# Mutating a minibinder against dephospho-CoA kinase

The target is dephospho-CoA kinase from the FCB group of bacteria.

Target sequence: MGRRGPAGRVASQAQAEGPSRTEIWRIEGRTLTIGVTGSIGSGKSTLCRLFGEWGATVLDADRMAHLALEEPAVQAQIVSRFGQDLVTAGEMDRRELGRLAFGSDENREALTDIVWPAVGRFLKVGVEEANPDRPIVIEAPVLLEWGDPDGLCEVVVVVTAPEAIRVARTVERLGISEEEVRERARHQMPEAEKIEHADHVIANDADLDTLRGRARRLWETLTE

Starting binder sequence: MESLYEKYLKNPKVQKLVVEFFLEQMAYLMEKYAESESEEERKKIIEFIIKTIEYYGEVFKRME

Backbone model:
């Protein structure tokens, strides 16, 4: 089942419109930019680490989201939407912000809409600075929900795992109840829907050696 | 990630992106200032404007 190179992929059709401001953010001469996503507990970070070991530059969108909260204009937007008490003496009350985001779909969506434009800007900088001879991996749990409006990801990989496995892994990692894990998962795009948007799907339903083998075959398909 | 931020500021294309970041954020804050209906709100927006200038001022110094 070989897909040889990107010929005939949907991304090639964007060229019919000519250059745009969005296309300016794509790096000329770059080998490949891979978006990796998956539901909580699927193991997307493990896949990204493997790609990094094989030469990819890994850009962590969650870390960039934390950095975005340090920007004064992002803080101003958060204060405007959620109230003045969230910023005291120039410091964001991240615990209260988290409570607001988990307490309401509306609040979570509003926070995402405020923060992820800044993440997109940070990702553009990361892509521009990365070694153009090496693939880039963008690790983003809400990649599809955010929508990648600038088209940074040429290929989308979804890491999957059975729900029971995802829940067990998340309980082990975070020490929260299964009920809380399932509640957080309800606020993400369903895994079946993520699969529909994926160019490639990697199941992480077995041991690390199995994942490594699946990842290696995909890596070779994407980079050779 | 820290090495990415340290390297950003010598690439002219990155410098242009950072200037665009600054302009977009300032435009947002200035629009909010113009829309505000109270002196108290305007004072807080001015604080964020000043902090944004200070934040990006440090970044611009590193572009040299």

All structures and binding effects described here are computed predictions, not experimental measurements.

## The binder's N-terminal loop

Is the Y8E mutant a weaker or stronger partner for the target than the starting binder?

Prediction: Much stronger, it appears. The binder's Tyr8 rests against target Val125, Gly126 and Glu129, whereas Glu8 has no lasting contact. Binder Asn11 gains a hydrogen bond to the backbone of target Glu128, and binder Val14 leaves target Val125. Removing the ring may let the loop settle more favorably. This mutant becomes the reference, the best design so far, on which the next mutation is made.

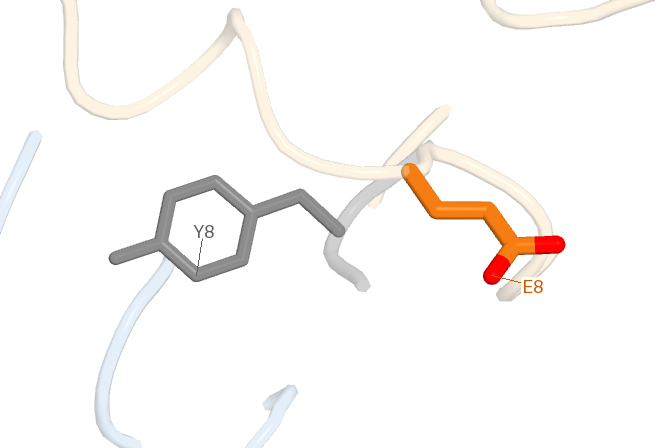
Y8E, with the old binder laid onto the new pose, the old side chain in gray and the new in orange; target residues, blue in close-ups, are too distant to appear. These views use one predicted model apiece and draw its polar contacts as dashes; the discussion ignores those that don't recur across predictions.

## The two helices

Do K44R and F48L together, both in helix 2, improve the fit to the target?

Prediction: No, modelled binding worsens greatly. In the reference, binder Lys44 touches target Gln84, and binder Phe48 covers target Pro72, Gln75 and Ala76. The mutant cannot be placed reliably on the target. Losing the broad aromatic surface is a plausible cause, but the two mutations cannot be judged separately.

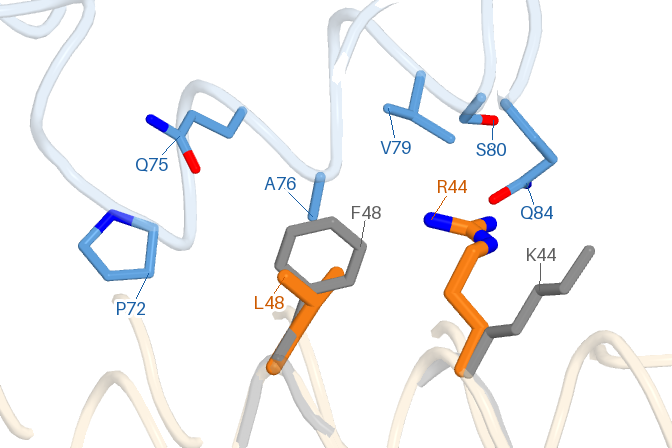
F48L and K44R laid onto the earlier pose, near target Pro72, Gln75, Ala76 and Gln84.

How does F21I, in helix 1, rate as a modification?

Prediction: Very harmful, most likely. Binder Phe21 lies against target Arg121, and with isoleucine no dependable binding arrangement emerges. A flat ring may suit arginine's long side chain and planar tip better than a short, branched group does.

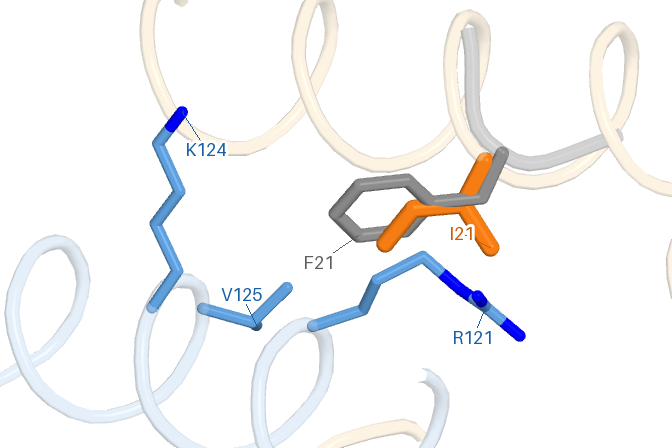
F21I with target Arg121, Lys124 and Val125.

Does T52W, in helix 2, help or hurt binding?

Prediction: It is expected to hurt badly. Binder Thr52 only grazes target Pro72 and Ala73, and the mutant's position on the target is uncertain. Tryptophan offers more surface, but there may be no room for it here.

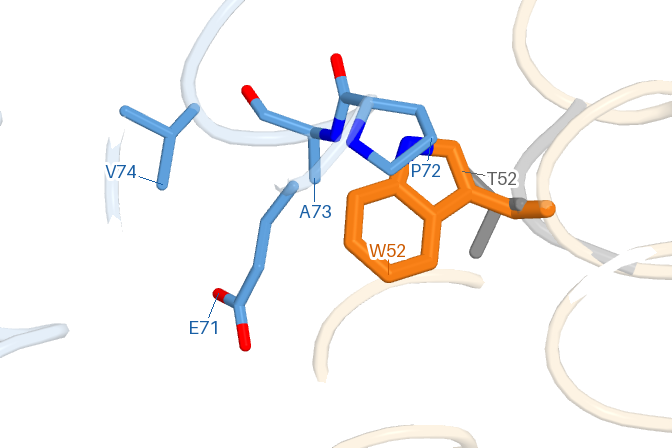
T52W laid onto the earlier pose, beside target Glu71, Pro72, Ala73 and Val74.

Should we welcome or worry about Q25L with K51I, one mutation in each helix?

Prediction: Worry, since binding is predicted to worsen sharply. Binder Gln25 meets target Ala73 and Arg121, and binder Lys51 meets target Pro72. With both made hydrophobic, no convincing complex forms. These sites near charged target residues may prefer polar side chains, though either mutation could be responsible.

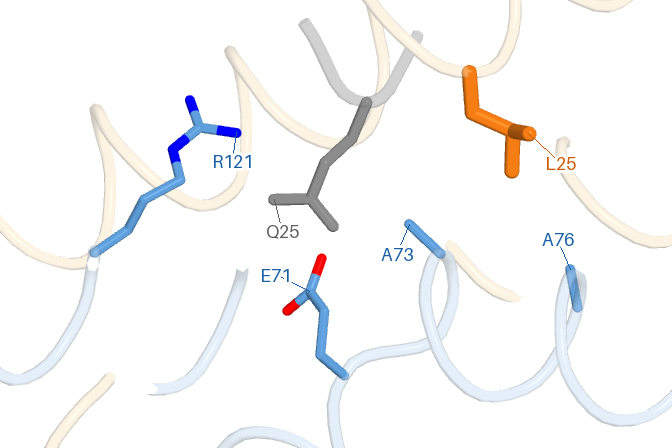
Q25L with target Glu71, Ala73, Ala76 and Arg121.

Would V14Y in helix 1, with K44R in helix 2, bind any differently from the reference?

Prediction: Yes, far more weakly in the model. Binder Val14 sits against target Glu128 and Glu129, and binder Lys44 against target Gln84. The mutant has no trustworthy placement. Tyrosine may crowd its site, but K44R, now shared by two unfavorable pairs, could also contribute.

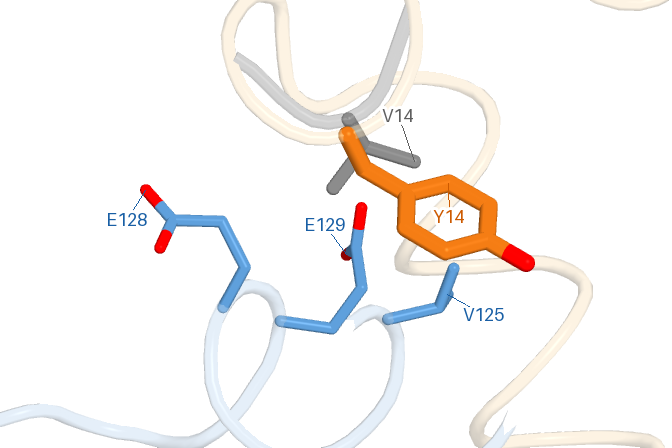
V14Y laid onto the earlier pose, near target Val125, Glu128 and Glu129.

Is a mutant with V14A and Q25D, both in helix 1, a weaker or stronger partner?

Prediction: Much stronger, it appears. Binder Asp25 keeps glutamine's contact with target Ala73 and turns simple packing against target Arg121 into a salt bridge, despite the nearby negative charge of target Glu71. Binder Ala14 retains target Glu129 but gives up Glu128, which binder Asn11 now packs against. Target Glu129 also gains contact with binder Leu9 and a hydrogen bond from the backbone of binder Lys10.

Charge pairing and a closer approach of the loop may both help, but neither mutation is tested alone. The reference now carries Y8E, V14A and Q25D.

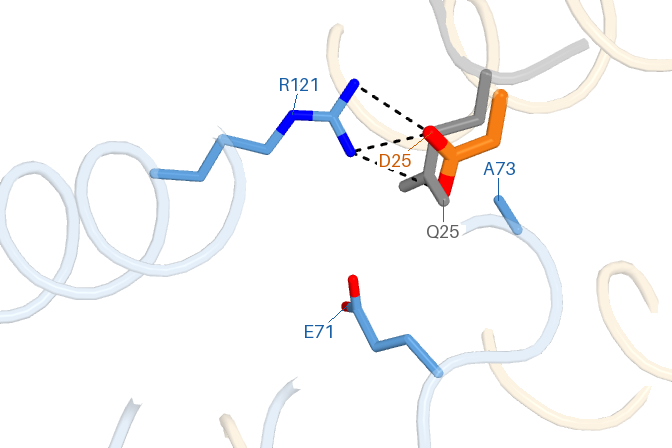
Q25D with target Glu71, Ala73 and Arg121.

## The binder's N-terminal tip

Does S3K improve complementarity with the target?

Prediction: No, computed binding is essentially unchanged. Neither serine nor lysine at this loop position holds a contact with the target, so the added charge seems to have no partner. The reference keeps Ser3.

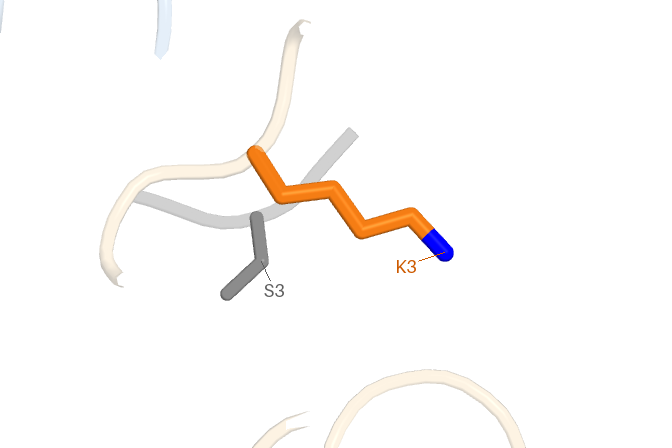
S3K, with no target residue near enough to be drawn.

## Around target Pro72 and the Arg121 helix

How does K51Q, in helix 2, rate as a modification?

Prediction: Neutral, most likely. Binder Gln51 leans on target Pro72 as lysine does, suggesting that the positive charge is dispensable. Binder Leu4 picks up target Met64, and binder Tyr56 hydrogen-bonds to target Arg121, without a net benefit. The mutation is not kept.

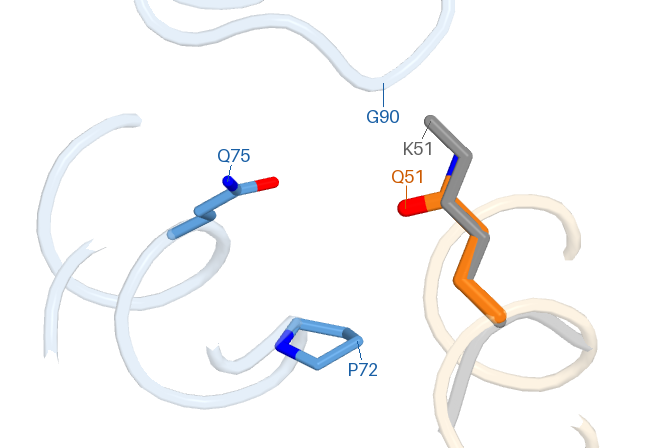
K51Q with target Pro72, Gln75 and Gly90.

Does F21I help or hurt now that the reference includes Ala14 and Asp25?

Prediction: It again hurts modelled binding severely. This time binder Ile21 does reach target Arg121, as phenylalanine does. Binder Ala14 and Leu17 even gain contact with target Glu128, and binder Tyr56 hydrogen-bonds to target Glu71. These contacts do not explain the loss, which may reflect the missing ring.

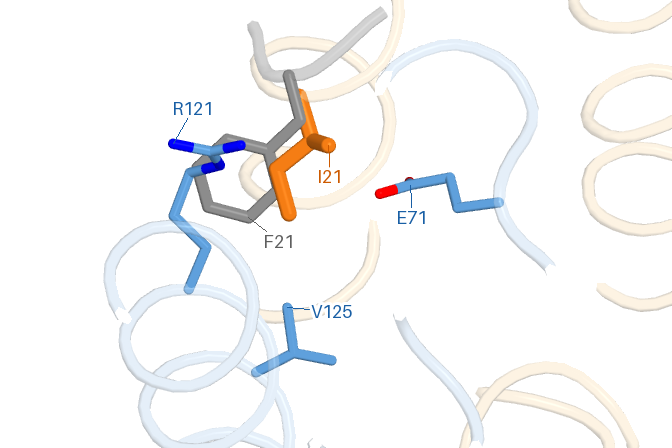
F21I with target Glu71, Arg121 and Val125.

Is Y55Q, in helix 2, cause for hope or concern?

Prediction: Concern, as binding is expected to fall steeply. Binder Tyr55 lies across target Glu71 and Pro72 and hydrogen-bonds to that glutamate. The mutant finds no reliable position. Glutamine can also donate hydrogen bonds, so tyrosine's reach and ring surface probably matter.

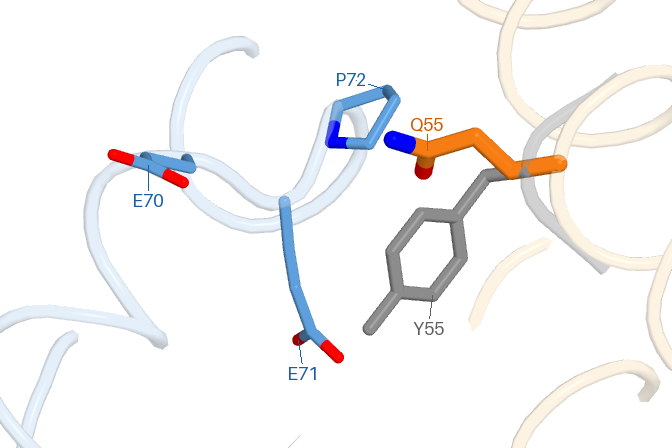
Y55Q with target Glu70, Glu71 and Pro72.

Would L17T, in helix 1, change how the binder holds the target?

Prediction: No, predicted binding is about the same. Binder Leu17 touches target Lys124 and Val125, while Thr17 keeps the lysine contact and hydrogen-bonds to target Glu128. Binder Ser3 and Ala14 gain target Leu67 and Glu128, respectively. Target Arg121 gains a hydrogen bond with the backbone of binder Phe21 but loses its salt bridge to binder Glu24. The changes may cancel, and Leu17 stays.

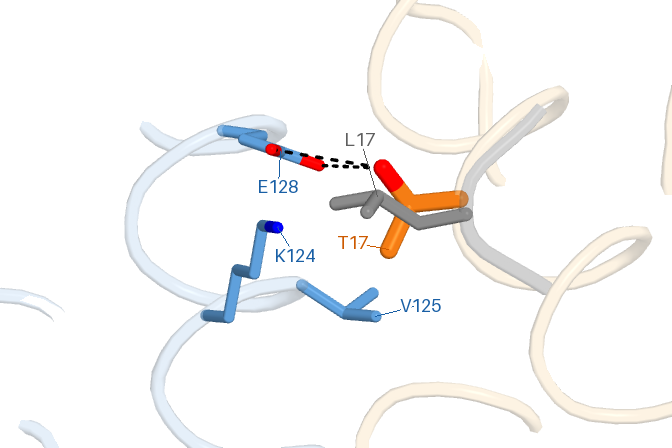
L17T with target Lys124, Val125 and Glu128.

Does combining F21I in helix 1 with F48W in helix 2 make a weaker or stronger partner?

Prediction: Weaker, it appears. Binder Trp48 keeps phenylalanine's contacts with target Pro72, Gln75, Ala76 and Val79 and adds Val87. Binder Ile21 still meets target Arg121, and the gains seen with F21I alone recur, but binder Tyr5 leaves target Val125. The decline is milder than with F21I alone, so the larger ring at 48 may partly compensate.

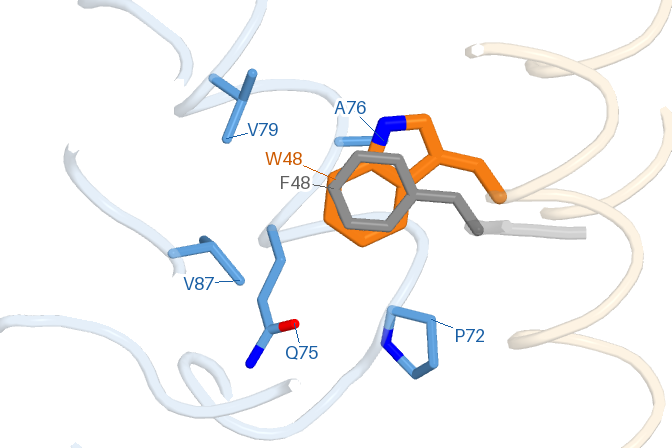
F48W with target Pro72, Gln75, Ala76, Val79 and Val87.

Does A14Y, in helix 1, improve the fit at the interface?

Prediction: No, computed binding is far worse. Binder Ala14 touches target Glu129, whereas Tyr14 lies against target Phe122 and Val125 and hydrogen-bonds to the target backbone at Phe122 and Gly126. The binder shifts. Its Asn11 and Lys13 gain interactions with target Glu129, and its Lys13 forms a salt bridge with target Glu128. However, binder Tyr5 loses target Val125, and binder Leu9 and Lys10 lose target Glu129. The bulky ring seems to dislodge the loop.

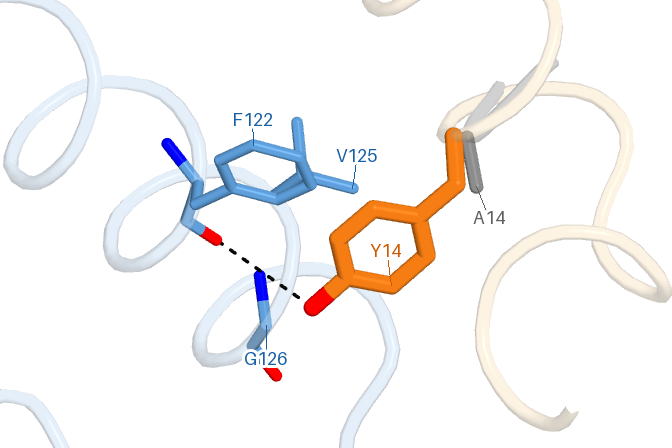
A14Y, with the old binder laid onto the new pose, near target Phe122, Val125 and Gly126.

How does K10A in the loop, paired with K51Y in helix 2, rate as a modification?

Prediction: Harmful, most likely. Binder Ala10 preserves the hydrogen bond to target Glu129, which needs only the binder's backbone. Binder Tyr51 keeps target Pro72, adds target Gly90 and hydrogen-bonds to the backbone of target Glu70. Binder Lys44 and Phe48 also reach target Val87, and binder Leu4 reaches target Met64. The contacts do not account for the decline, and neither mutation can be singled out.

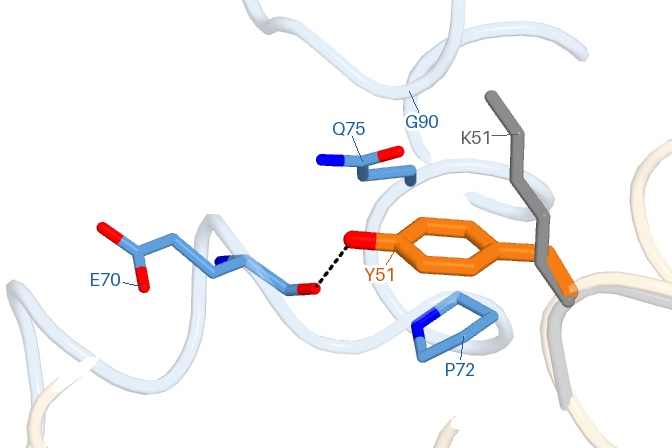
K51Y with target Glu70, Pro72, Gln75 and Gly90.

Does F21Q, in helix 1, help or hurt binding?

Prediction: It is expected to hurt. Binder Gln21 still touches target Arg121, but that arginine loses its salt bridges to binder Glu24 and Asp25, and binder Ala14 leaves target Glu129. Together with F21I, this suggests that a ring supports the arginine better than either replacement.

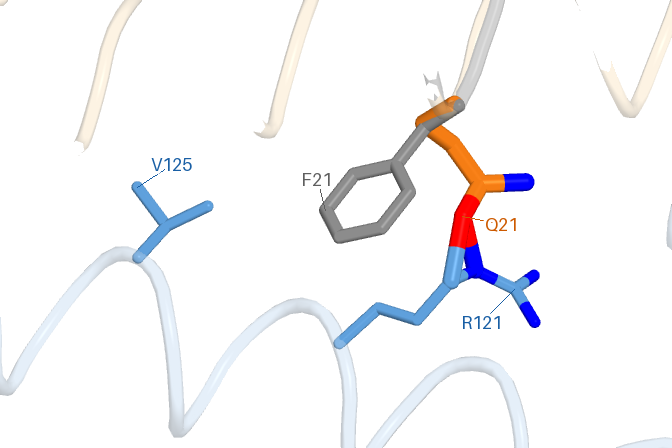
F21Q with target Arg121 and Val125.

## The whole interface

The best design carries Y8E, V14A and Q25D. It is predicted to bind far better than the starting binder, with a confidently modelled interface.

Final binder sequence: MESLYEKELKNPKAQKLVVEFFLEDMAYLMEKYAESESEEERKKIIEFIIKTIEYYGEVFKRME

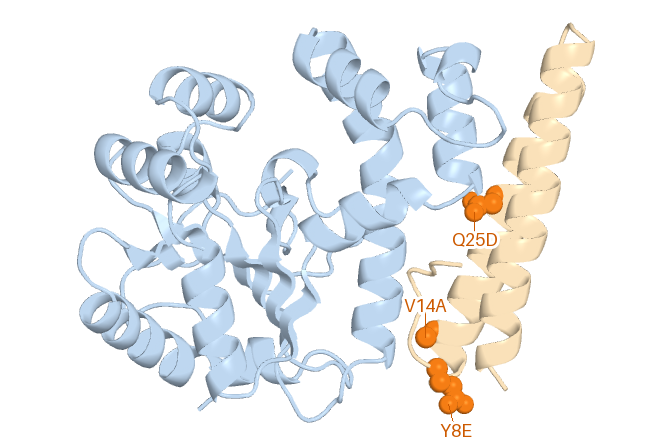
The final complex, with the target in pale blue, the binder in pale orange and the side chains changed by Y8E, V14A and Q25D as orange spheres.

At target Arg121, the predictions favor the binder's aromatic Phe21 alongside acidic Glu24 and Asp25. Around target Pro72, they favor an aromatic side chain at binder position 48 and a tyrosine at 55 that can hydrogen-bond to target Glu71. Near target Val125, Glu128 and Glu129, they favor a small residue at binder position 14 and glutamate over tyrosine at 8, with binder residues 9 to 11 lying against the target. The binder tolerates Lys3, Thr17 or Gln51 without clear gain.

The predictions argue against replacing the binder's rings at 21 and 55 or adding bulky ones at 14 and 52. Less certainly, because they are tested only in pairs, they disfavor Arg44, Leu48, Leu25 and isoleucine or tyrosine at 51. Extra contacts alone do not ensure better predicted binding, especially when they displace existing ones.